Substitutions in a minibinder against a Streptomyces kinase

The binder covers a patch of strands, loops and a short helical turn, where leucines and aromatic rings lie beside serines and charged side chains. This surface belongs to a Streptomyces serine/threonine protein kinase, and the sequence used may represent just one domain. Every structure and binding outcome described here is computed, not measured.

Target sequence: MYAFMNNEGRGTHTNPGPSASGDDNVNGNGSGTDDESAVPADYLGTWTGSIPGDQGGSSRKLVIRQGGVGDQVLSLIAEGPLALGATYHCEFTAPLAARPGDGEPVRIGPSTVSVGRPAASCSPGKPTELTLLPDGTLRRAAPGSGESLIYTKSD

Starting binder sequence: QLYYLDGIRVRKGNNYYIVYFRIYYRGRPYMRFRLRIPDNEESGVSSARNAIEVALEVAIEALEERSTSPEAREIIRLLRRRLRRLRQ

The 88-residue binder meets the target with its fourth strand, the following loop and its first helix. Each design adds substitutions to the best design so far and is compared with it. Target residues are always identified as such; all others belong to the binder.

Problem 1. Is the pair p.Ser43Ala and p.Glu53Thr deleterious to binding of the target?

Solution. No, it is predicted to be advantageous. In the loop, Ser43 hydrogen-bonds to target Arg60 and lies against target Tyr88. Alanine gives up the hydrogen bond but keeps the ring contact. In the helix, Thr53 rests on target Ala120 just as glutamate does. A small nonpolar group may suit the tyrosine, but neither substitution is tested alone. Both are carried forward.

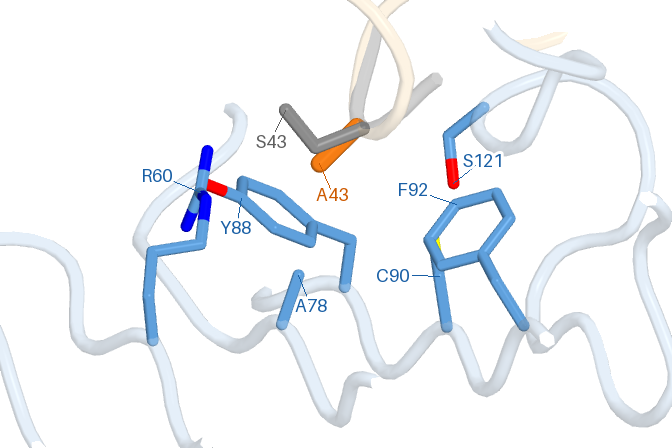
The p.Ser43Ala site near target Arg60, Tyr88 and Phe92, with the old binder laid onto the new pose, the old side chain gray, the new one orange and target residues blue. Dashes in these pictures mark polar contacts in a single prediction; the discussion ignores those that don't recur across predictions.

Problem 2. Do p.Asn40Asp, p.Val45Ala and p.Thr53Glu do anything to binding at all?

Solution. Yes, they strengthen predicted binding. Asn40 only grazes target Arg60 and Tyr88, whereas Asp40 makes a backbone hydrogen bond to the arginine and both hydrogen-bonds to and packs against the tyrosine. Ala45 drops valine's faint contacts with target Ala120, Ser121 and Ser123, and the restored Glu53 still touches target Ala120.

Elsewhere, Asn50 gains a hydrogen bond to the backbone of target Ala120, while Glu42 loses target Ser111 and Gly125, and Gly44 loses a backbone hydrogen bond to target Ser123. Aspartate, a good hydrogen-bond acceptor, plausibly anchors the loop, though the credit cannot be divided. This becomes the best design so far.

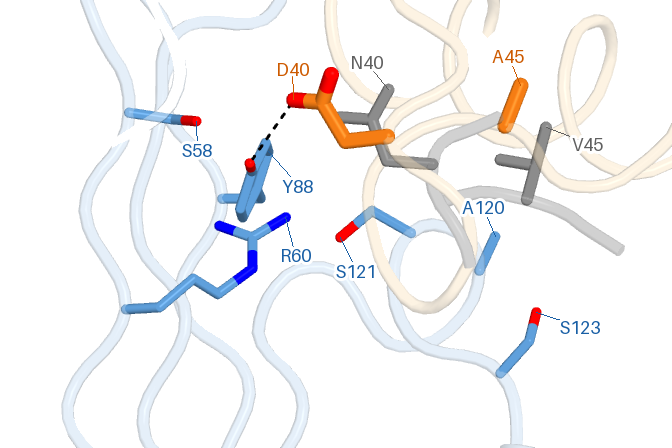
The p.Asn40Asp and p.Val45Ala sites with target Arg60, Tyr88, Ala120, Ser121 and Ser123.

Problem 3. What verdict would you give p.Ala62Phe for binding the target?

Solution. Neutral; predicted binding is essentially flat. Ala62, in the helix, sits against target Leu84, and phenylalanine does the same. The ring finds no further partner, which suggests that there is room here but little reward for filling it. Alanine stays.

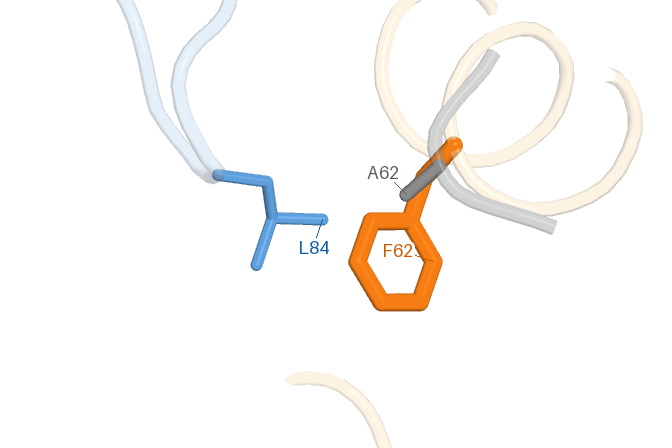
The p.Ala62Phe site beside target Leu84.

Problem 4. Assume p.Phe33Ile and p.Ile37Val were introduced. Is binding to the target predicted to drop?

Solution. Yes, it is predicted to drop sharply, and the binder cannot be placed reliably. Both positions are in the fourth strand. Phe33 has no lasting target contact, and Ile37 only brushes target Leu82 and Ala83, so interface contacts do not explain the result. Smaller side chains might weaken the binder's own packing. The pair is discarded.

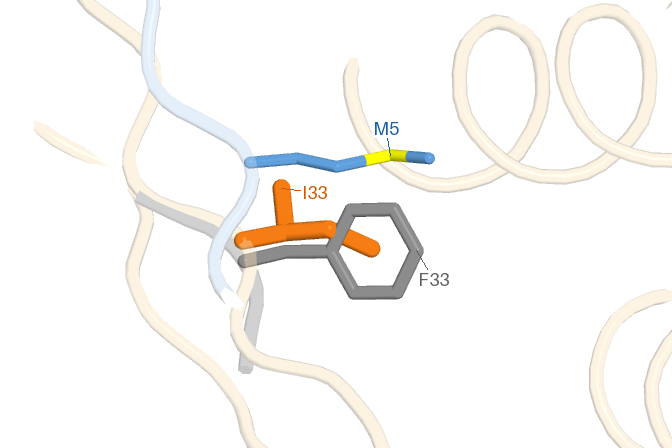
The p.Phe33Ile site and target Met5, with the variant laid onto the earlier design's pose.

Problem 5. Summarise the binding consequence of the variant carrying p.Pro29Lys, p.Asp40Phe and p.Ala43Val.

Solution. Greatly reduced binding is predicted. Position 29, in the fourth strand, stays clear of the target with either residue. Phe40 loses aspartate's hydrogen bonds and merely skims target Ser58, Arg60 and Tyr88. Val43 reaches beyond target Tyr88 to Cys90 and Phe92, and Glu42 regains target Gly125. The added packing probably fails to repay the lost polar anchor, although replacing proline could also disturb the fold. None is kept.

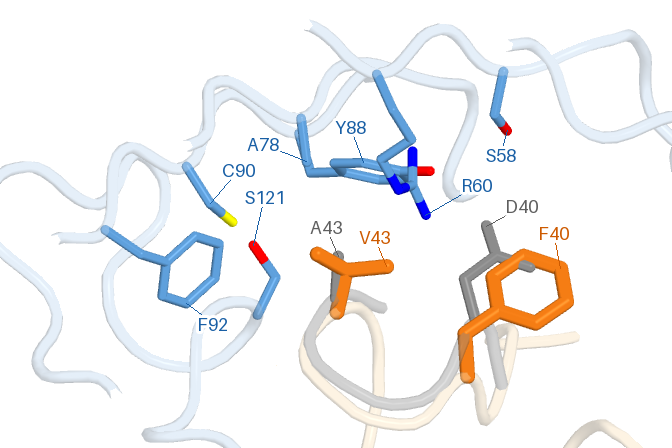
The p.Ala43Val and p.Asp40Phe sites with target Arg60, Tyr88, Cys90 and Phe92.

Problem 6. After p.Arg32Val and p.Glu42Ser, how well does this binder bind?

Solution. About as well as before, by prediction. Neither residue at strand position 32 holds a target contact. In the loop, Ser42 forfeits glutamate's salt bridge with target Arg140 but retains packing on target Phe92 and a hydrogen bond between its backbone and that of target Ser123. That salt bridge therefore seems dispensable in this setting. The best design so far is unchanged.

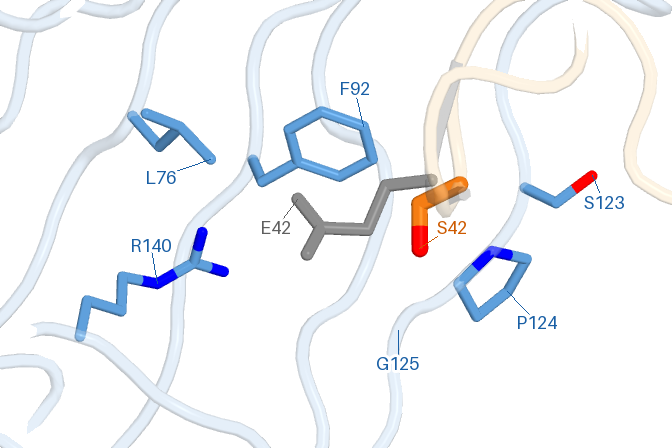
The p.Glu42Ser site with target Phe92, Ser123 and Arg140.

Problem 7. Is p.Arg11Tyr deleterious to binding of the target?

Solution. No, it is predicted to be neutral. Position 11 lies in the second strand, where neither arginine nor tyrosine engages the target steadily. Trading a charge for a ring presumably matters little without a partner. Arginine remains.

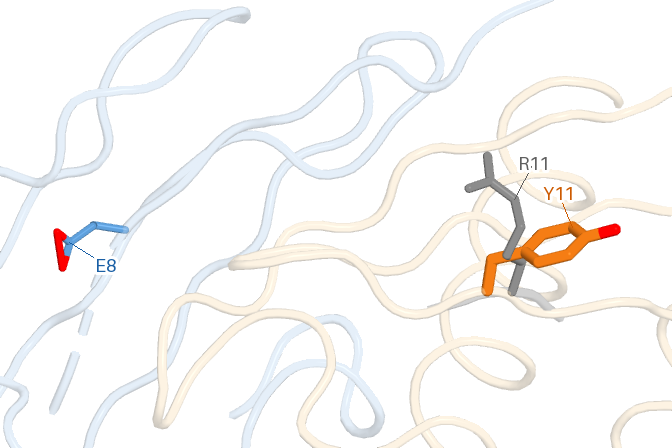
The p.Arg11Tyr site and target Glu8.

Problem 8. Do p.Ile18Thr, p.Arg36Lys and p.Ala43Ser do anything to binding at all?

Solution. Not really; the prediction is neutral. Position 18, in the third strand, is off the interface before and after. In the fourth strand, Arg36 has only glancing contacts around target Asp54 in this comparison, while Lys36 forms a salt bridge with it. Ser43 lies on target Tyr88 as alanine does, without recovering the hydrogen bond to target Arg60. The new salt bridge brings no net gain, and either small residue seems acceptable at 43. These substitutions are not adopted.

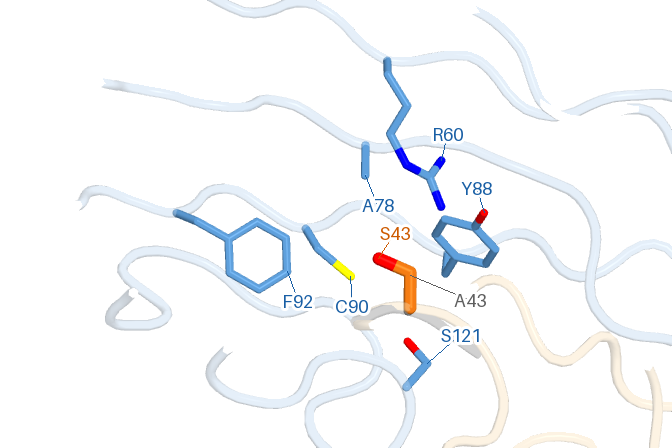
The p.Ala43Ser site with target Arg60, Tyr88 and Phe92.

Problem 9. What verdict would you give p.Pro38Tyr for binding the target?

Solution. Strongly unfavourable; predicted binding falls steeply. Pro38, in the fourth strand just before the loop, packs against target Leu82. With tyrosine, no dependable binding arrangement emerges. Proline is compact and restricts the backbone, so the replacement may crowd the leucine or loosen the entry to the loop. This single substitution shows that the position is sensitive, and proline stays.

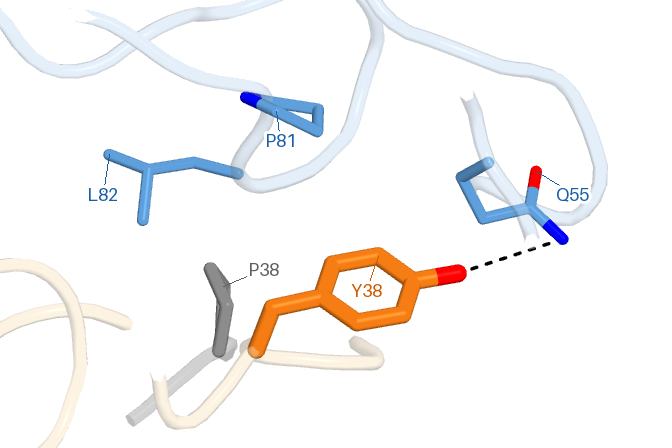
The p.Pro38Tyr site with target Gln55, Pro81 and Leu82.

Problem 10. Assume p.Leu35Phe, p.Pro38Val and p.Ala43Met were introduced. Is binding to the target predicted to drop?

Solution. Yes, a large drop is predicted, and the binder's placement becomes uncertain. Beforehand, strand residue Leu35 rests on target Ala83 and Leu84, Pro38 on target Leu82, and Ala43 on target Tyr88. All the replacements are hydrophobic, so shape is a likelier problem than polarity. Losing proline is again a suspect, but extra bulk at 35 or 43 could also be responsible. All are dropped.

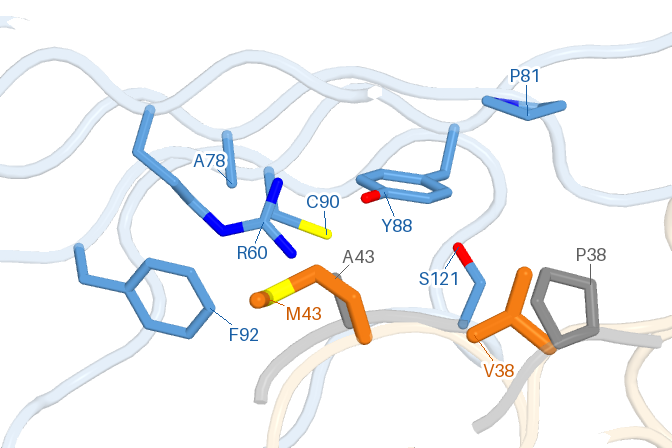
The p.Ala43Met and p.Pro38Val sites with target Pro81, Tyr88, Cys90 and Phe92.

Problem 11. Summarise the binding consequence of the p.Glu57Val variant for the target.

Solution. Enhanced binding is predicted. Glu57, in the helix, lies against target Pro118, and valine keeps that contact. A proline ring offers a carboxylate no hydrogen bond, so a compact nonpolar neighbour probably suits it better. In addition, Asp40 now packs on target Ile51, and Arg66 hydrogen-bonds to the backbone of target Leu84. The gain belongs to this one substitution, which joins the best design so far.

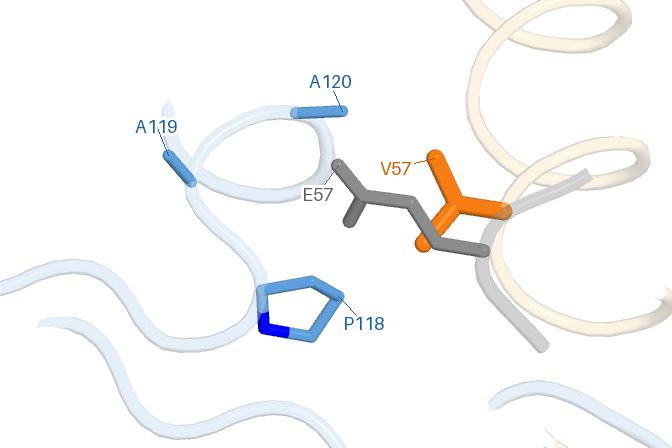
The p.Glu57Val site with target Pro118, Ala119 and Ala120.

Problem 12. After p.Ile37Tyr and p.Val58His, how well does this binder bind?

Solution. Far less well than before, by prediction. Val58, in the helix, nestles among target Leu82, Ala83, Leu84 and Ala86. Histidine keeps only the first of these, turning to target Pro118 and a hydrogen bond with target Ser121. Tyr37 just grazes target Leu82.

The binder shifts: Leu35 leaves target Leu84, and Pro38 leaves target Leu82 for Ile51. Asp40 loses target Ile51 but gains a salt bridge with target Arg60, while Asp39 approaches the like-charged target Glu147. A larger polar ring probably fits valine's nonpolar site badly, though tyrosine may contribute. Neither is retained.

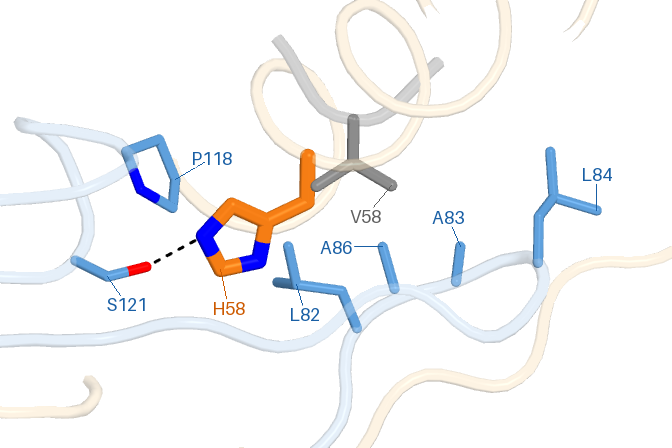
The p.Val58His site with target Leu82, Ala83, Leu84, Ala86, Pro118 and Ser121.

Problem 13. Is the pair p.Glu42Met and p.Ala62Glu deleterious to binding of the target?

Solution. Yes, it is predicted to be deleterious. In the best design so far, Glu42 forms salt bridges with target Arg60 and Arg140. Methionine loses them, keeps target Leu76, Phe92 and the backbone bond to target Ser123, and adds target Gly125. Glu41 moves from target Glu147 to pair with target Arg140. Glu62 still touches target Leu84, but Arg66 loses its hydrogen bond there, and Asp40 leaves target Ile51.

Since serine was tolerated at 42 earlier, lost charge may not be the whole explanation; placing a carboxylate against leucine could also be costly. The pair is set aside.

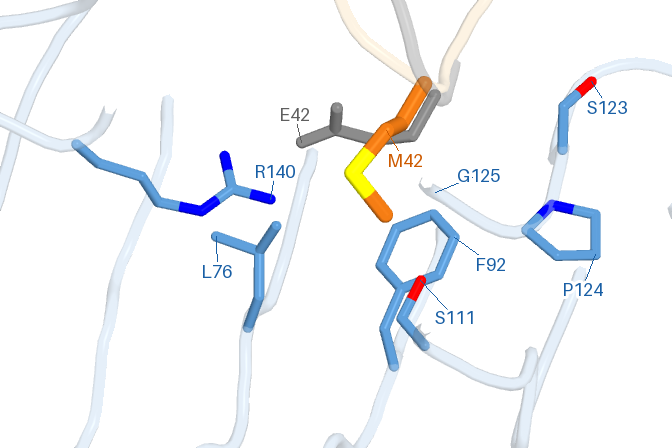
The p.Glu42Met site with target Leu76, Phe92, Ser123, Gly125 and Arg140.

Problem 14. Do p.Glu42Met, p.Ser46Val and p.Asn50Leu do anything to binding at all?

Solution. Yes, they greatly weaken predicted binding, leaving no trustworthy model of the complex. Besides Glu42's salt bridges, they remove the side chains through which loop residue Ser46 hydrogen-bonds to target Ser123 and helix residue Asn50 to the backbone of target Ala120. Nonpolar replacements cannot supply these bonds, which plausibly explains the decline without singling out one position. None is carried forward.

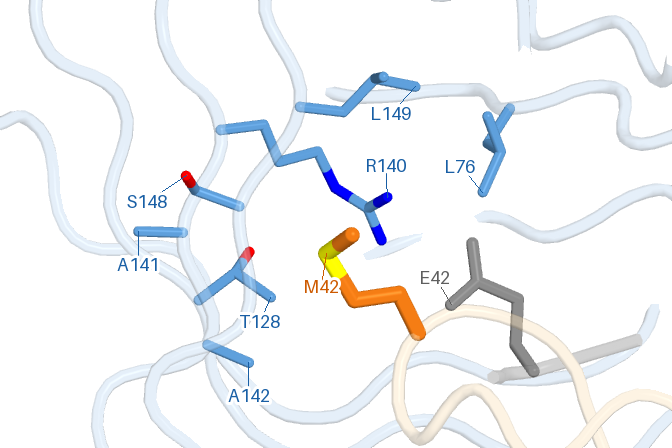
The p.Glu42Met site with target Leu76, Arg140 and Ala142.

Problem 15. What verdict would you give p.Glu42Met, p.Gly44Ile and p.Ser46Thr for binding the target?

Solution. Very unfavourable; predicted binding goes far down. The binder shifts, and Met42 lies against target Arg140 and Ala142 instead of Leu76 and Phe92. In the loop, Gly44's backbone hydrogen bond with target Ser121 gives way to Ile44 packing on target Tyr88. Thr46 preserves the hydrogen bond to target Ser123, and Asn50 gains one there.

Asp40 acquires a salt bridge with target Arg60, but loses its earlier hydrogen bonds and its contact with target Ile51, and nears the negative target Glu147. Glycine may allow a close approach that isoleucine prevents, although this is not isolated. The substitutions are rejected.

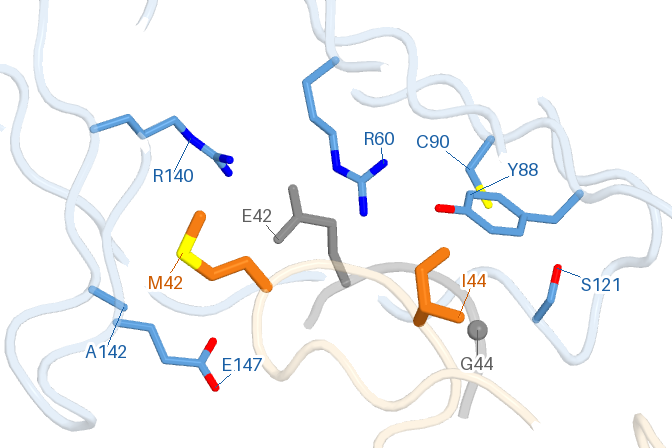
The p.Glu42Met and p.Gly44Ile sites with target Tyr88, Ser121, Arg140 and Ala142.

The best design overall comes from Problem 11. It differs from the start by p.Asn40Asp, p.Ser43Ala, p.Val45Ala and p.Glu57Val. Its predicted binding is far better, and its interface is modelled with confidence.

Final binder sequence: QLYYLDGIRVRKGNNYYIVYFRIYYRGRPYMRFRLRIPDDEEAGASSARNAIEVALVVAIEALEERSTSPEAREIIRLLRRRLRRLRQ

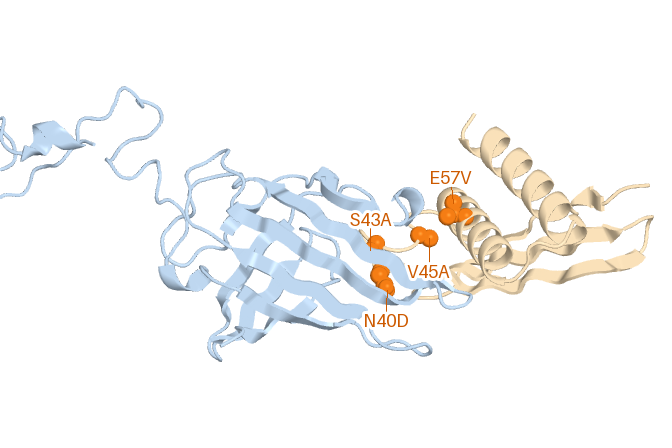
The whole final complex, with the target pale blue, the binder pale orange and side chains that differ from the start as orange spheres.

For this target, the predictions favor compact nonpolar side chains along target Leu82 to Ala86 and around target Pro118 to Ser121. Leu35, Pro38, Val54, Val57 and Val58 provide them, with single substitutions supporting proline at 38 and valine at 57. Alanine suffices at 62.

In the loop, they favor aspartate at 40 beside target Arg60 and Tyr88, a small residue at 43, and glycine at 44. Glutamate at 42 pairs with the target's arginines, though serine appears tolerable. Ser46 and Asn50 supply hydrogen bonds to target Ser123 and Ala120, and Arg36 pairs with target Asp54.

The predictions argue against replacing Pro38 and, less directly because those substitutions come in groups, against a bulky polar residue at 58, a charge at 62, large hydrophobic residues in the loop, and disturbing Phe33 and Ile37. An added contact offers little predicted benefit when it comes at the cost of the existing fit.